The starting design was a 117-residue nanobody against a 4-oxalocrotonate tautomerase family enzyme from Hyphomicrobiales. It sat on two target helices and an adjoining loop, mainly through CDR2.

Starting design: DVQLVESGGGVVQPGGSLRLSCVASGYTFIINVIGWYRQAPGKEREKVAHITEDGFALYADSAKGRFTISRDESKNTVYLQMNSLRPEDTAAYYCRALVDFGLKFYWGQGTLVTVSS

Target: MTRYVAGGDGLMPLVKLNIRRGRPAELRRKILSAVQSALVETMSVPDADKFQLVNQYDEEDFVHTAAYLDMNYSRDLVMIEIIFIEGRSDEIKKSLIAAISKKIVAATGMNSDDVFLMIQEVNRTNVSFGRGVAQRAA

The predicted pose of the binder on its target:
Amino acid sequence: MTRYVAGGDGLMPLVKLNIRRGRPAELRRKILSAVQSALVETMSVPDADKFQLVNQYDEEDFVHTAAYLDMNYSRDLVMIEIIFIEGRSDEIKKSLIAAISKKIVAATGMNSDDVFLMIQEVNRTNVSFGRGVAQRAA
Amino acid sequence: DVQLVESGGGVVQPGGSLRLSCVASGYTFIINVIGWYRQAPGKEREKVAHITEDGFALYADSAKGRFTISRDESKNTVYLQMNSLRPEDTAAYYCRALVDFGLKFYWGQGTLVTVSS
């Protein structure tokens, strides 16, 4: 039986922003800040609790379909992965997805079609924050 | 509803300049993004530039270095300063406002820019 840990007890998301090379540094920073703000708002993540990576790709290494489910992807497409310990409801995760899109659009002016997002949940035994220990499973 | 009124279009010689204005009015107190698009005859509408509520601007490659988008905070007005105009800049220029965090958008009716000798 898995108990949820309420409040600021160690969700600690890892955010990966996958983006074409050549996009302005300020744009990349605004995207990451929007994602963090959405996590704070919907998931009660403390603002200081962040692990964020920007992965930049040459054109030939960033491959995607032109359209999917009526989204039309432009050269501005970003693909965001958010990895965190499981335990939040489906409703909260859907709220996170919506908040990320809204905050990115407001902060950057990007088309919402170009904000691809995937949440990956992991068991608390599958995360080590260091020293070879799964801190949330101990 | 948001209403957008463009002005400042006209006929200009190559190398000339024009300043387009987009005045936004209506129901929304905060417009997330206002941008300029253009459509030349026989071509698809393309983004030229946009500016966010807090003043962050992004430009299409065709506009970089020649065009500047700006906002007048005291008047819900967005400008597009177009310098070093070329015949290929000839198009109808449209203002677009994004509201409700990208869920709704509104177009102006456009202003015509013609660059010719």

Numbering is sequential along each chain, with no antibody scheme. Binder F56 lay against target E26, L27, K30 and T108, while binder D54 formed a salt bridge with K30. Binder H50 hydrogen-bonded to the backbone of target T108, and binder T52 rested on that residue. Target G109 met binder V33 and H50, and binder F101 covered target K102 and A106. Every structure and reported effect comes from computation, not measurement.

## T52Y, L58Y and G102I

Swapping in T52Y, L58Y and G102I together gave a large predicted loss. No reliable pose emerged. All three added bulk near the target, so crowding around target T108 or V105 was plausible, but no single swap could be blamed.

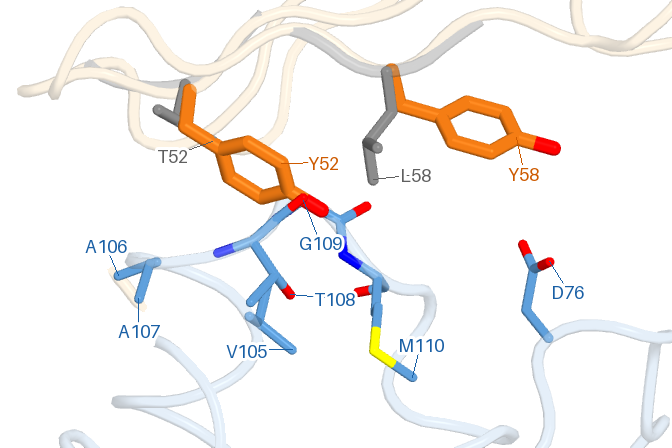
T52Y and L58Y overlaid on the earlier pose, with old side chains gray, new ones orange and target residues, including T108 and M110, blue. Here and below, any dashes link polar atoms that lie close in one sampled model; the discussion ignores those that don't recur across predictions.

## V33Y

With V33Y, the modelled interaction got much weaker. The valine had rested on target G109, whereas the tyrosine variant could not be placed with confidence. Glycine lets a partner approach the backbone closely, probably leaving no room for a ring.

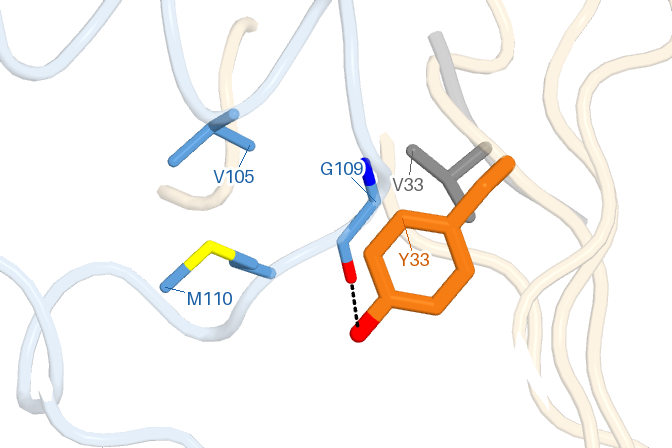
V33Y beside target V105, G109 and M110.

## D54W, F56Q and F101Q

The variant carrying D54W, F56Q and F101Q came out far behind in the prediction. Its placement was uncertain. It removed both the acid paired with target K30 and two aromatic contacts, so several causes were possible.

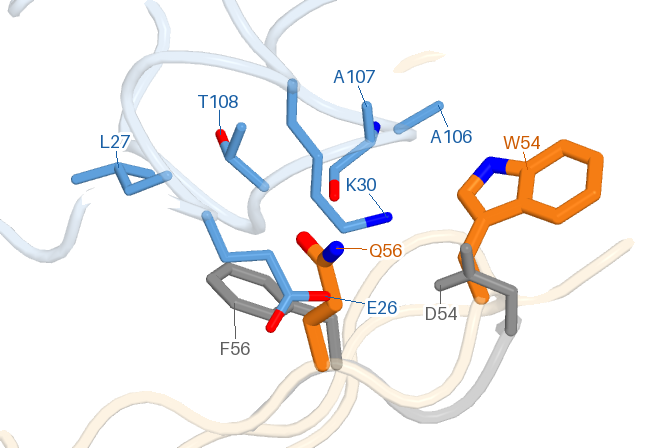
F56Q and D54W overlaid on the earlier pose, near target E26, L27, K30 and T108.

## F101K

F101K left predicted affinity about the same and was not kept. Lysine only grazed target K102 and A106, where phenylalanine had packed, but binder L103 now met K102. The ring appeared dispensable, perhaps because this neighbour compensated.

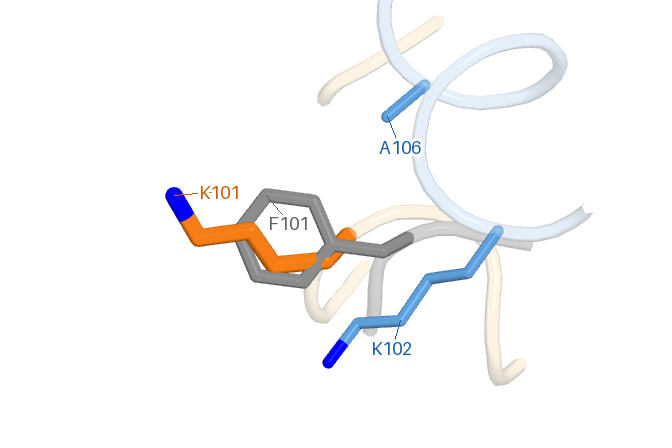
F101K near target K102 and A106, with the old binder overlaid on the new pose.

## L58M

L58M brought a predicted gain and entered the working design. Leucine had only brushed target P24, L27 and T108, while methionine settled against target M110. Binder N32 also picked up target A106. A flexible, unbranched side chain probably reached a hydrophobic surface that leucine could not.

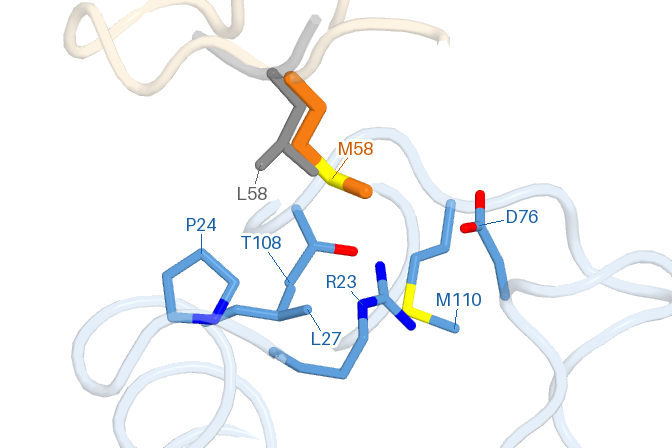
L58M among target P24, L27, T108 and M110.

## T28D and E53K

Predicted affinity was much lower with T28D and E53K. Neither original residue had a steady target contact, and the variant had no dependable pose, so the contacts did not explain the loss.

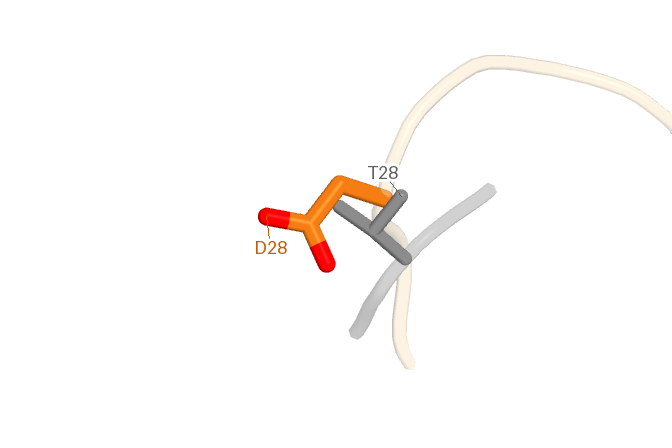
T28D, with no target residue close enough to draw.

## T52I and F101V

Pairing T52I with F101V made the modelled interaction weaker. Isoleucine still met target T108. Valine kept target K102 but not A106, which also lost its contact with binder N32. Thinner coverage of that helix may have mattered, as may the missing threonine hydroxyl.

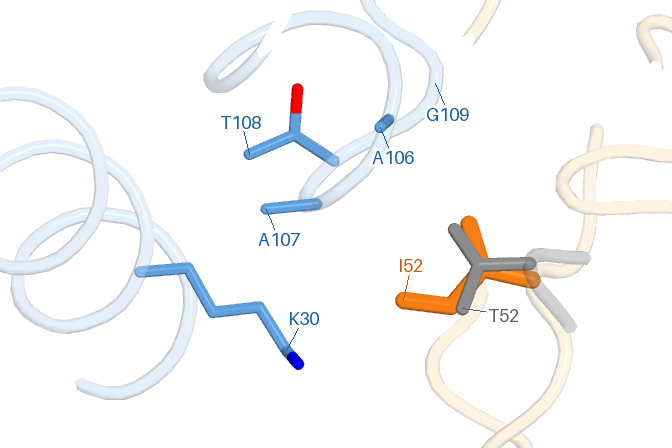
T52I near target K30, A107 and T108.

## N32L and L103F

N32L with L103F came out ahead in the prediction, and both joined M58 in the working design. Binder L103 had lacked a steady contact, but F103 lay against target K102 and V105. Binder L32 only skimmed target A106, and binder F101 let go of K102 and A106. Meanwhile, binder V33 gained target A106, and binder H50 gained packing against target T108. A ring suits the hydrocarbon of lysine and valine, making F103 the likelier contributor, though neither swap was tested alone.

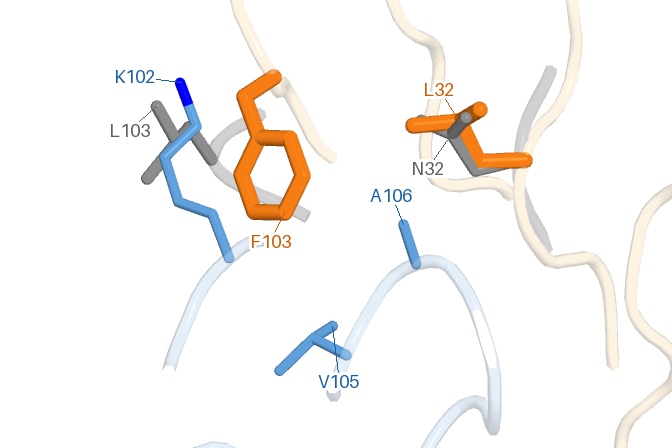
L103F and N32L near target K102, V105 and A106, with the old binder overlaid on the new pose.

## L32K, T52I and F103Y

A large predicted loss followed L32K, T52I and F103Y. The complex had no trustworthy arrangement. A new charge near target A106, a new hydroxyl near target V105 or the altered side chain at target T108 could each have contributed.

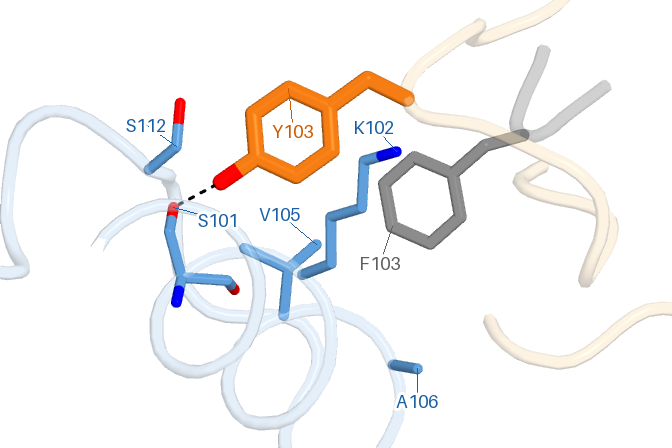
F103Y beside target K102, V105 and A106.

## A57I

A57I made the modelled interaction far weaker. Alanine had made no steady contact; with isoleucine, the binder shifted and the new side chain brushed target Y4 and V5. Extra bulk between binder F56 and M58 may have disturbed how CDR2 sat.

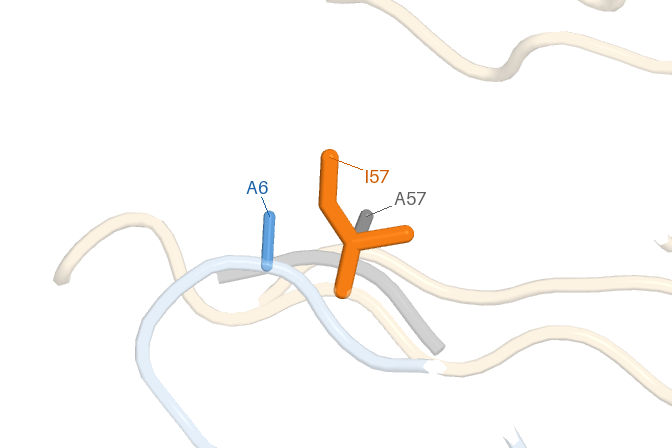
A57I near target A6, with the old binder overlaid on the new pose.

## V33K, D54Y and F103M

Combining V33K, D54Y and F103M left predicted affinity much lower. No pose could be assigned confidently. The swaps put a long, charged residue where valine had met target A106 and G109, removed the partner of target K30 and replaced the ring on target V105. Their effects could not be separated.

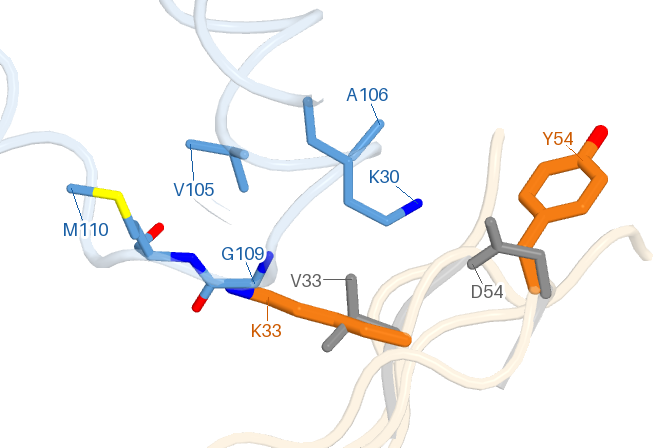
D54Y and V33K overlaid on the earlier pose, near target K30, A106 and G109.

## V33M

V33M fell far behind in the prediction. Valine's fit against target A106 and G109 gave way to an uncertain pose. Together with the tyrosine result, this suggested that hydrophobicity was not enough and that the site needed a compact residue.

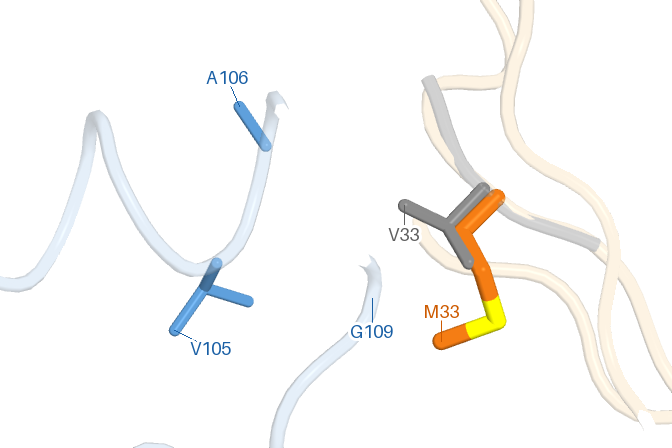
V33M beside target V105, A106 and G109.

## T52I

On its own, T52I produced a large predicted loss. Isoleucine touched target K30 and A107 as well as T108, and binder M58 reached target L27. However, binder F56 lost target T108 and binder V33 lost target A106. The larger residue seemed to make its contacts at the expense of its neighbours' fit.

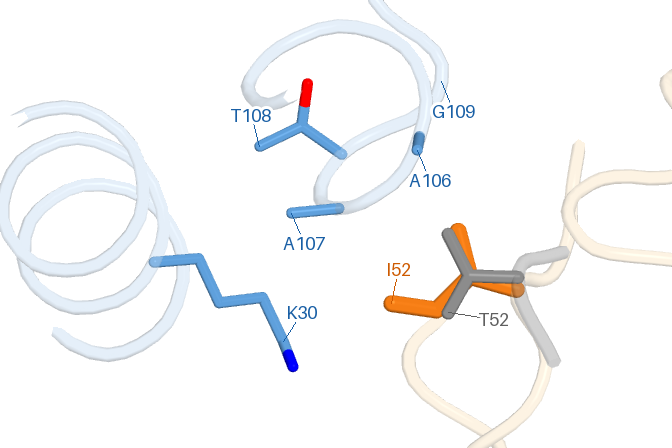
T52I among target K30, A106, A107 and T108.

## D54S, L98G and F103T

The modelled interaction got weaker with D54S, L98G and F103T. None of the new residues held a steady contact, so the bridge to target K30 and the ring's packing on target K102 and V105 were gone. The binder shifted: its K47 traded a hydrogen bond to the target G109 backbone for a salt bridge with target D76, and its M58 gained target L27 and T108. Binder V33 and H50 each lost some packing.

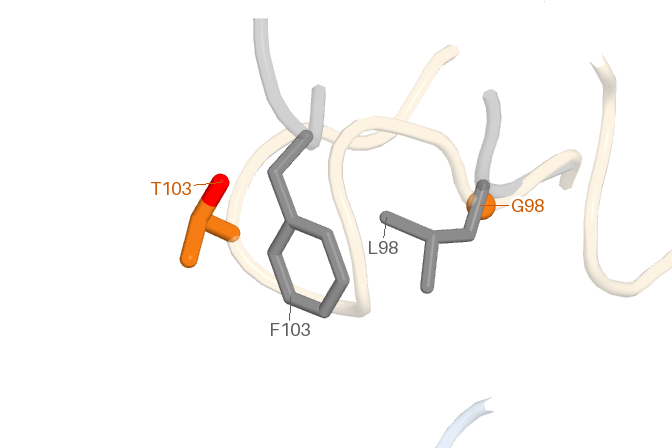
F103T and L98G, with the old binder overlaid on the new pose and no target residue close enough to draw.

## D54S

Predicted affinity was much lower for D54S alone. Neutral serine scarcely reached target K30, and binder V33 lost target A106, which pointed to the salt bridge as an anchor. The preceding variant lost less despite carrying this swap, possibly because its shifted pose offered other contacts.

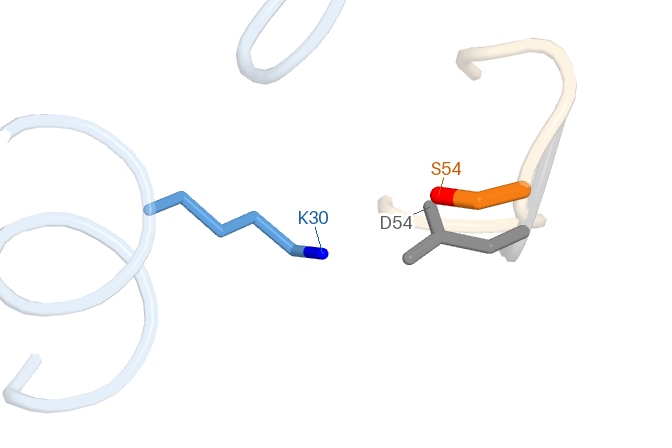
D54S beside target K30.

## H50F

H50F came out far behind in the prediction. Histidine had packed against target T108 and G109 and hydrogen-bonded to the T108 backbone, while the variant found no convincing pose. Phenylalanine is somewhat larger and its ring cannot make that bond, which probably left a backbone group without a partner.

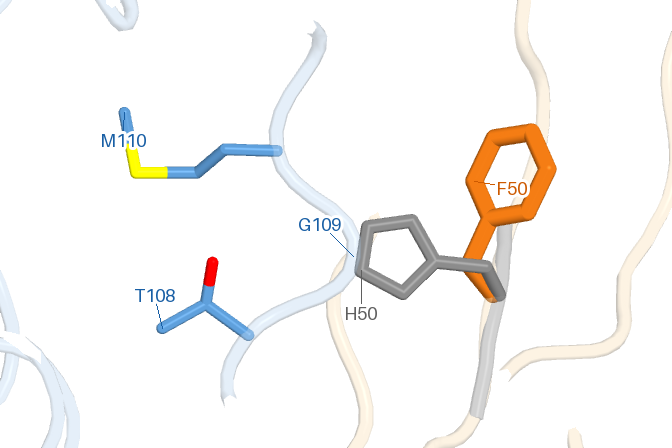
H50F overlaid on the earlier pose, near target T108, G109 and M110.

## L32D, F56V and M58F

Together, L32D, F56V and M58F caused a large predicted loss. The binder's position was unresolved. Possible causes included an acid near target A106, less coverage of target E26, L27 and K30, and a rigid ring where methionine had fitted against target M110.

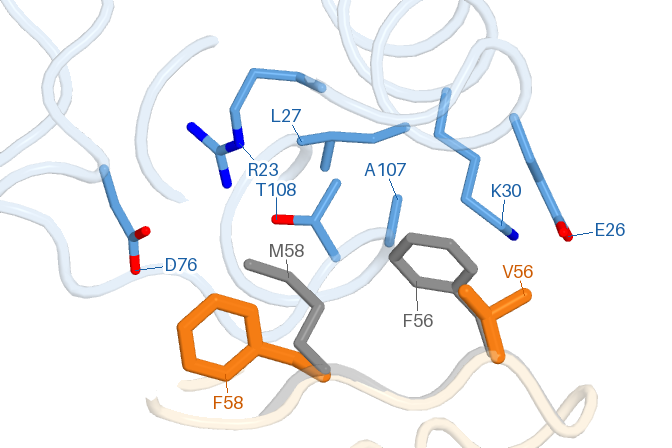
F56V and M58F overlaid on the earlier pose, near target E26, L27, K30 and T108.

## T28D, D100E and F105W

With T28D, D100E and F105W, the modelled interaction got stronger, and all three entered the working design. None of these positions had held a steady contact, and afterwards only binder W105 lightly touched target V105, so the contacts did not explain the gain. Tolerance of T28D here hinted that E53K lay behind the earlier pair's loss, although the backgrounds differed.

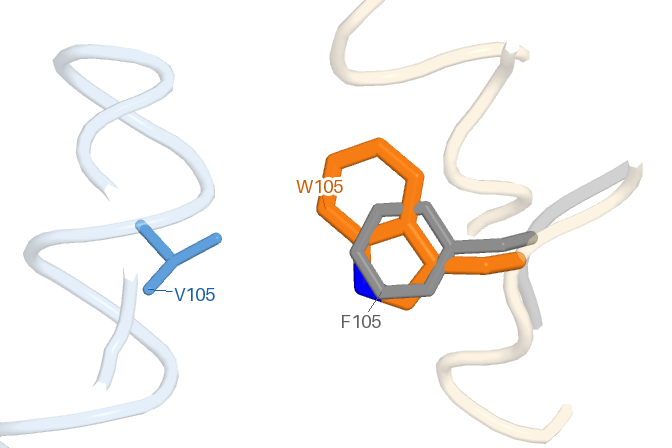
Binder F105W beside target V105.

## The resulting design

This last variant was the best overall and came out far ahead of the start in the prediction, with a confidently modelled interface. It carried T28D, N32L, L58M, D100E, L103F and F105W.

Final design: DVQLVESGGGVVQPGGSLRLSCVASGYDFIILVIGWYRQAPGKEREKVAHITEDGFAMYADSAKGRFTISRDESKNTVYLQMNSLRPEDTAAYYCRALVEFGFKWYWGQGTLVTVSS

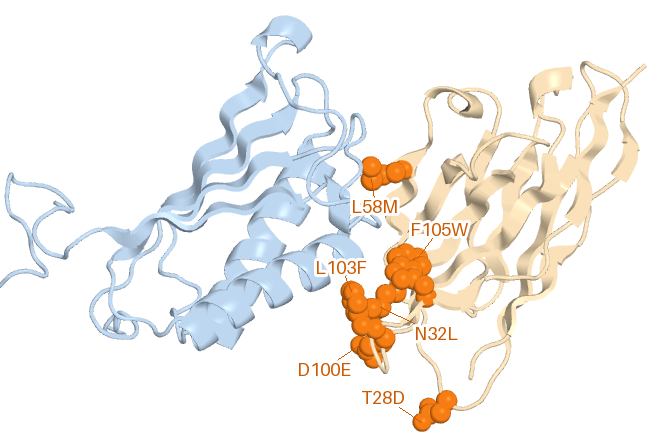
The whole final complex, with the target pale blue, the binder pale orange and side chains that differ from the start as orange spheres.

## What the predictions favored

The predictions favored a close fit around target T108 and G109: compact valine at binder position 33, threonine at 52 and a hydrogen-bonding histidine at 50, with binder K47 also bonding to the target backbone. Beside this core, they favored an acid at binder 54 for target K30. Binder F56 spanned target E26, L27, K30 and T108, though its ring was only ever replaced alongside other swaps.

Predicted gains came at positions that began outside this core or on its margin. Flexible methionine at binder 58 suited target M110, and phenylalanine at binder 103, introduced with N32L, appeared to suit target K102 and V105.

The predictions argued against larger residues at binder 33, 52 and 57, against removing the charge at 54, and against a nonpolar ring at 50.